# Substitutions in a nanobody against an L,D-transpeptidase

The target was an L,D-transpeptidase from Cyanophyceae, possibly a single domain of the protein. Its site combined strands and loops, mixing methionines, tryptophans and small nonpolar residues with polar and charged ones.

Target sequence: MTMRITIDLSDRRLTLYQGDTILHSYPIAVGREGWQTPTGEFEVQQMVQDPAWMNPFTREVIDGGHPRNPLGSYWIGFWTDGTNWVGMHGTPNPETVGTAASHGCIRLYNDDIQALFAQVRMGTPVTVVP

Starting nanobody: QVQLVESGGGLVQAGGSLRLSCAASGRTSSILTNGWFRQAPGKEREFVAAIFWNGGITYYADSVKGRFTISRDNAKNTVYLQMNSLKPEDTAVYYCAASKVVNYPGDERAYAYWGQGTQVTVSS

Numbering runs sequentially along each chain, without an antibody scheme. Nothing was measured in the lab: every structure and every verdict was computed. Each step modified the baseline, the best design up to that point, and was compared with it. Substitutions always refer to the binder.

## Step 1: Y104W and R109I

The calculation disfavored Y104W with R109I. In CDR3, Y104 had rested against target M54 and P56, while R109 lay near the like-charged target R59. Removing that charge might have relieved repulsion, but the variant could not be placed reliably, so the cause stayed unclear.

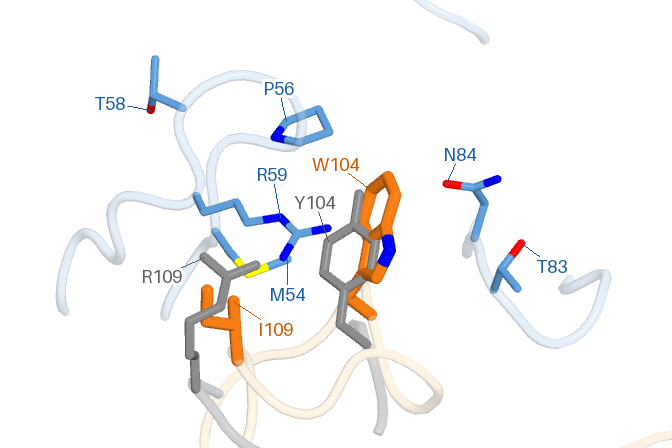
Y104W and R109I near target M54, P56 and R59, with old side chains gray, new ones orange and target residues blue. Here and below, any dashes link polar atoms that lie close in one sampled model; only those that persist from model to model count as bonds in the text.

## Step 2: Y104D

Y104D was strongly disfavored. No dependable model of the complex emerged, but a short, charged aspartate probably made a poor replacement for the ring covering nonpolar target M54 and P56.

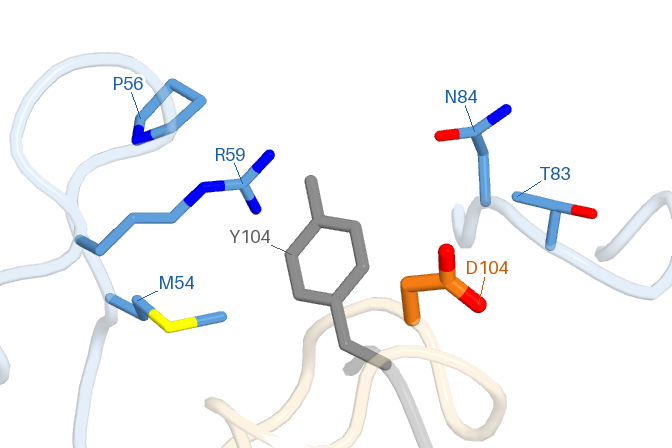
Y104D beside target M54, P56 and R59.

## Step 3: F52Y and K100R

F52Y with K100R made no appreciable difference, and the baseline stood. In CDR2, F52 had touched target Q46; tyrosine instead lay against target W85 and hydrogen-bonded to it. In CDR3, R100 preserved the lysine's salt bridge to target D63 and added a backbone hydrogen bond with target A52.

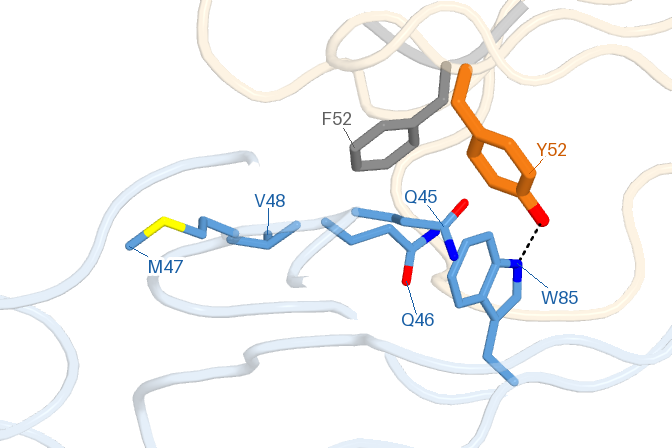
F52Y near target Q46 and W85.

## Step 4: L32M and N54I

L32M with N54I was disfavored. L32 in CDR1 had contacted target V48, and N54 in CDR2 had touched target M122 and hydrogen-bonded to the backbone of target M47. An isoleucine side chain cannot make that bond, but the uncertain model implicated neither substitution in particular.

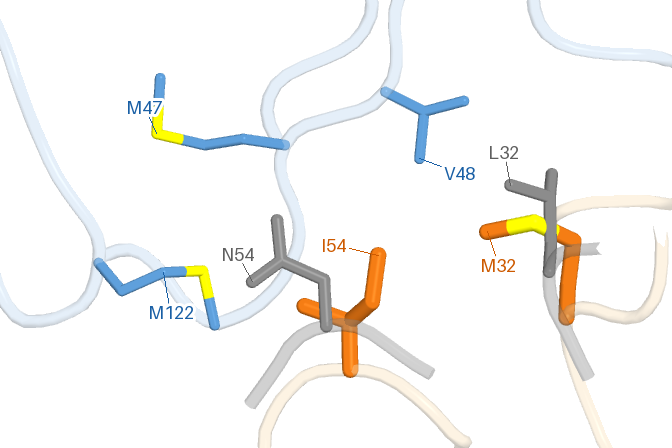
N54I and L32M with target M47, V48 and M122.

## Step 5: V101L and Y104F

The calculation went against V101L with Y104F. V101 in CDR3 had sat against target A52 and V61. The pair lengthened that side chain and removed the hydroxyl from the ring over target M54 and P56. The new contacts could not be established.

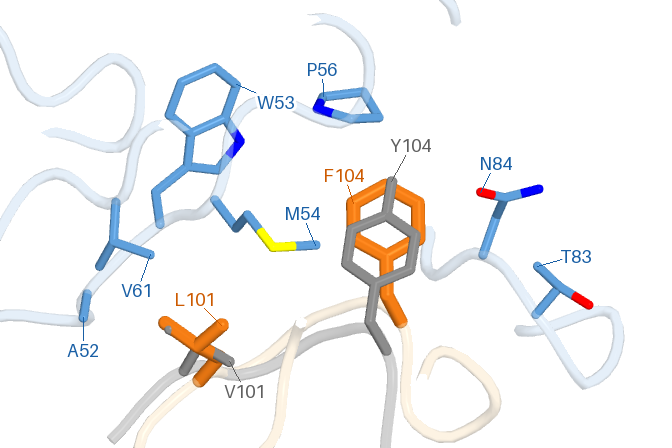
V101L and Y104F near target A52, M54, P56 and V61.

## Step 6: V101F and Y104F

V101F with Y104F was also disfavored, again without a trustworthy placement. Larger residues may have crowded target A52 and V61, although both pairs shared Y104F, so this remained an inference.

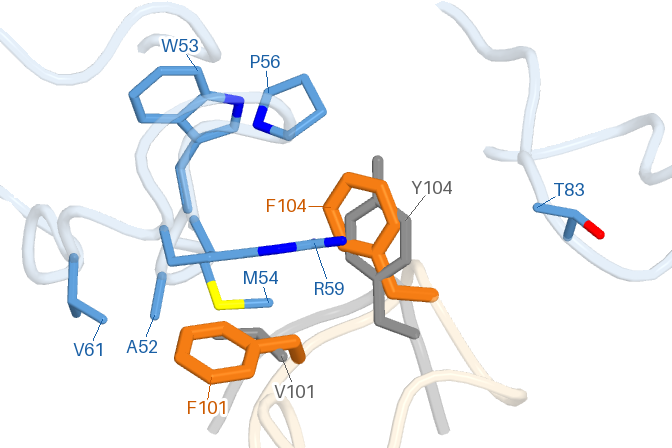
Y104F and V101F near target A52, M54, P56 and V61.

## Step 7: Y104W and A110Y

Y104W with A110Y was disfavored. Both original CDR3 residues had touched target M54, and enlarging them together may have overfilled the space around it. The model was too uncertain to confirm this.

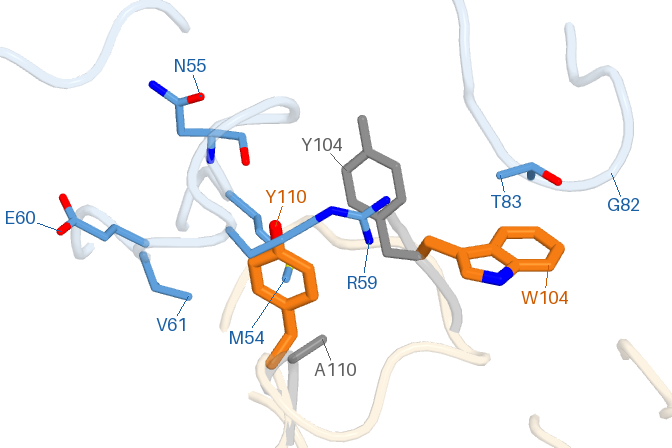
Y104W and A110Y, laid onto the earlier design's pose, near target M54 and R59.

## Step 8: K100R

K100R alone left the result essentially unchanged and was not kept. Arginine maintained the salt bridge to target D63. Elsewhere, binder V102, N103 and Y104 gained hydrogen bonds to target A52, M54 and N84, respectively, while N103 lost one to the backbone of target W85. Extra hydrogen bonds did not guarantee improvement.

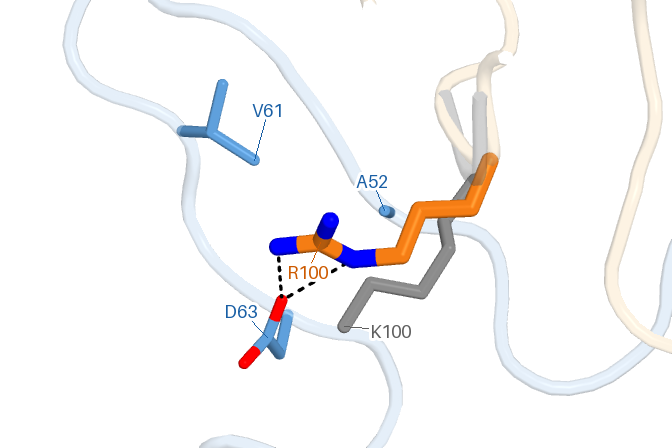
K100R with target A52, V61 and D63.

## Step 9: G55S and Y104F

The calculation favored G55S with Y104F, and the pair entered the baseline. G55 in CDR2 had only grazed target M122, whereas serine met target Q45. F104 still covered target M54 and P56, but also reached target R59 and T83, forming a backbone hydrogen bond with the latter.

Other contacts shifted too: binder F52 gained target W85, binder Y59 and N103 lost their hydrogen bonds to it, and binder K100 traded its salt bridge for a backbone bond with target A52. Neither substitution could be credited alone.

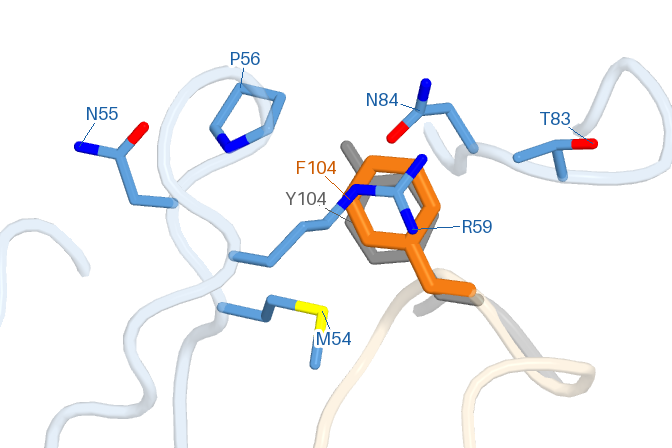
Y104F among target M54, P56, R59 and T83.

## Step 10: L32Y and F104L

L32Y with F104L was disfavored. Y32 kept target V48 but lost target Q46, which the baseline leucine had also touched. L104 retained target M54 and P56 but gave up target R59 and T83, including the backbone bond. Leucine may have lacked the ring's reach, though L32Y could have contributed.

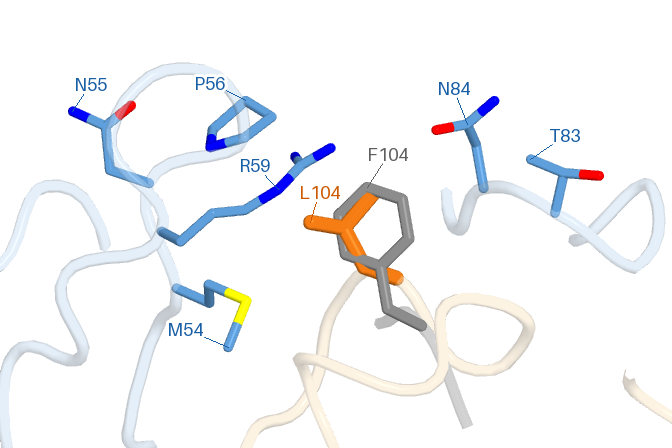
F104L among target M54, P56, R59 and T83.

## Step 11: D107T

The calculation disfavored D107T. This CDR3 position still touched target M54, but neutral threonine could not keep the salt bridge to target R59. Binder F104 also lost contact with that arginine, and binder K100 lost its backbone bond. The charge pair probably helped organize this region.

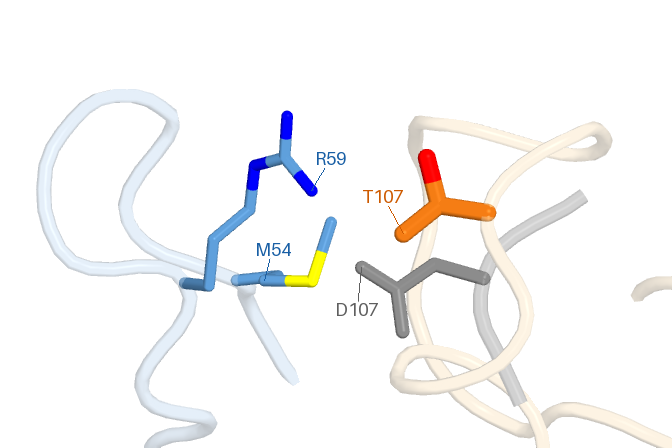
D107T with target M54 and R59.

## Step 12: N54L

N54L was favored and carried forward. In this baseline, N54 no longer hydrogen-bonded to target M47 and simply touched target M122, as leucine did too. A nonpolar side chain plausibly suited the methionine better than an amide. The disfavored isoleucine of step 4 differed in shape, companion substitution and baseline.

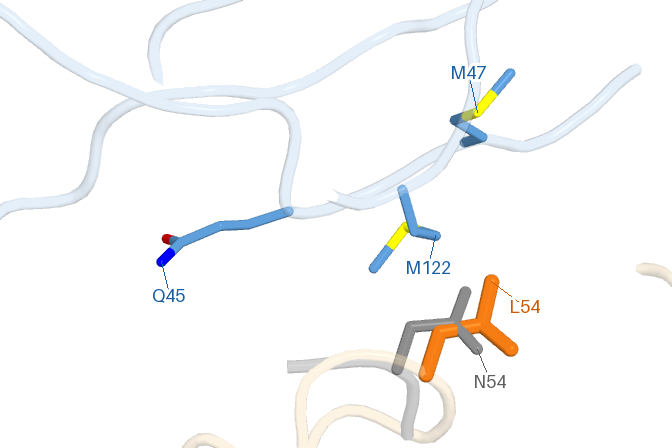
N54L with target Q45, M47 and M122.

## Step 13: L32M and Y59L

L32M with Y59L was heavily disfavored, and its placement was unreliable. L32 had contacted target Q46 and V48, while Y59 in CDR2 now hydrogen-bonded to target T80 and rested on target G82. Leucine offered neither ring nor hydroxyl, although L32M might have shared responsibility.

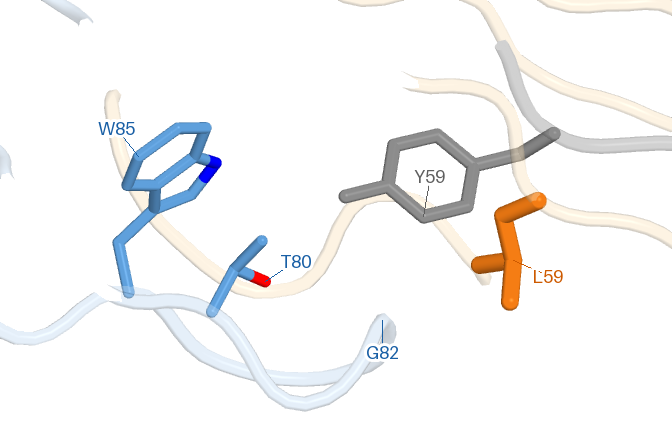
Y59L near target T80, G82 and W85.

## Step 14: Y59S and F104D

The calculation strongly disfavored Y59S with F104D. The pair removed two rings, one by target T80 and G82 and one over target M54 and P56. No reliable arrangement emerged, and the earlier result for aspartate at 104 suggested that it alone might explain the drop.

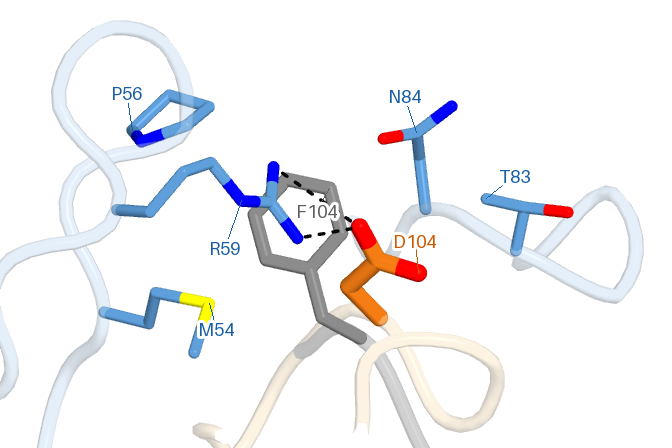
F104D near target M54, P56, R59 and T83.

## Step 15: S55I and Y59I

S55I with Y59I was disfavored by a wide margin, leaving the new contacts unresolved. Isoleucine added nonpolar bulk beside polar target Q45 and replaced the tyrosine bonded to target T80. Every replacement of binder Y59 had fared poorly, though always with a second substitution.

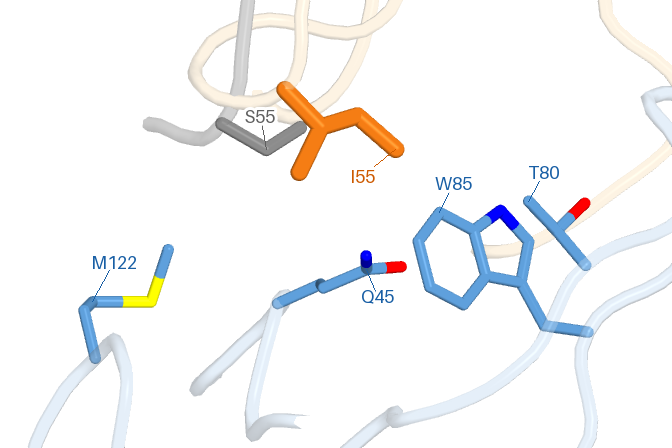
S55I near target Q45, T80 and W85.

## Step 16: L32V and F52Y

The calculation favored L32V with F52Y, and both were kept. The smaller V32 retained target V48, and both positions let go of target Q46. Y52 stayed against target W85 while adding hydrogen bonds to it and to the backbone of target G82. Binder V102 lost target L71 but gained target V48 and a backbone hydrogen bond to target W85.

The hydroxyl plausibly helped, but F52Y had brought no gain alongside K100R, so L32V or the altered baseline may have mattered.

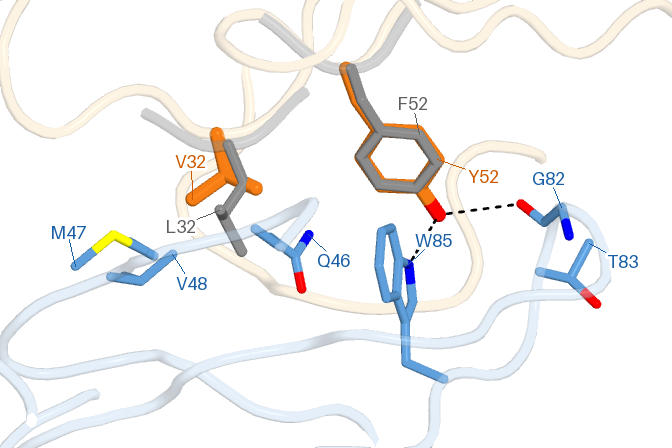
F52Y and L32V near target V48, G82 and W85.

## The final design

Step 16 gave the best design overall, carrying L32V, F52Y, N54L, G55S and Y104F. The calculation favored it greatly over the start, although its predicted interface was only moderately confident.

Final nanobody: QVQLVESGGGLVQAGGSLRLSCAASGRTSSIVTNGWFRQAPGKEREFVAAIYWLSGITYYADSVKGRFTISRDNAKNTVYLQMNSLKPEDTAVYYCAASKVVNFPGDERAYAYWGQGTQVTVSS

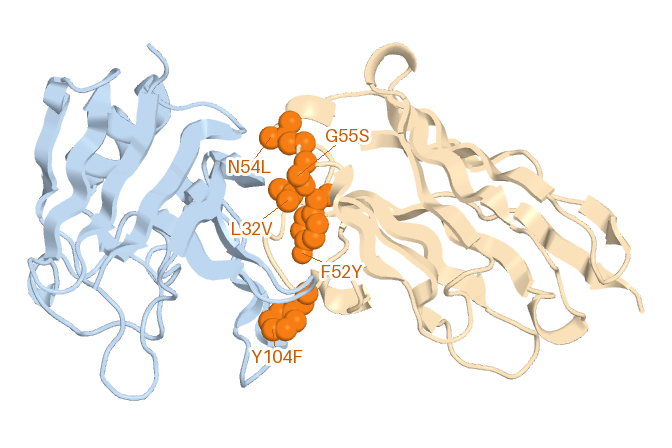
The final complex, with the target pale blue, the binder pale orange and side chains that differ from the start as orange spheres.

## What this target wants from a binder

In CDR3, the predictions favored phenylalanine at 104 over target M54 and P56, and aspartate at 107 paired with target R59. Binder V101 lay against target A52 and V61, while V102 and N103 hydrogen-bonded to the target's backbone.

In CDR2, the preferred combination had tyrosine at 52 beside target W85, leucine at 54 against target M122, serine at 55 by target Q45, and tyrosine at 59, which ended against target T83. In CDR1, a compact valine at 32 covered target V48.

The clearest changes to avoid were aspartate at 104 and loss of the charge at 107, each disfavored on its own. Less certainly, because they came in pairs, the predictions argued against tryptophan or leucine at 104, larger residues at 101, methionine or tyrosine at 32, and removing the tyrosine at 59.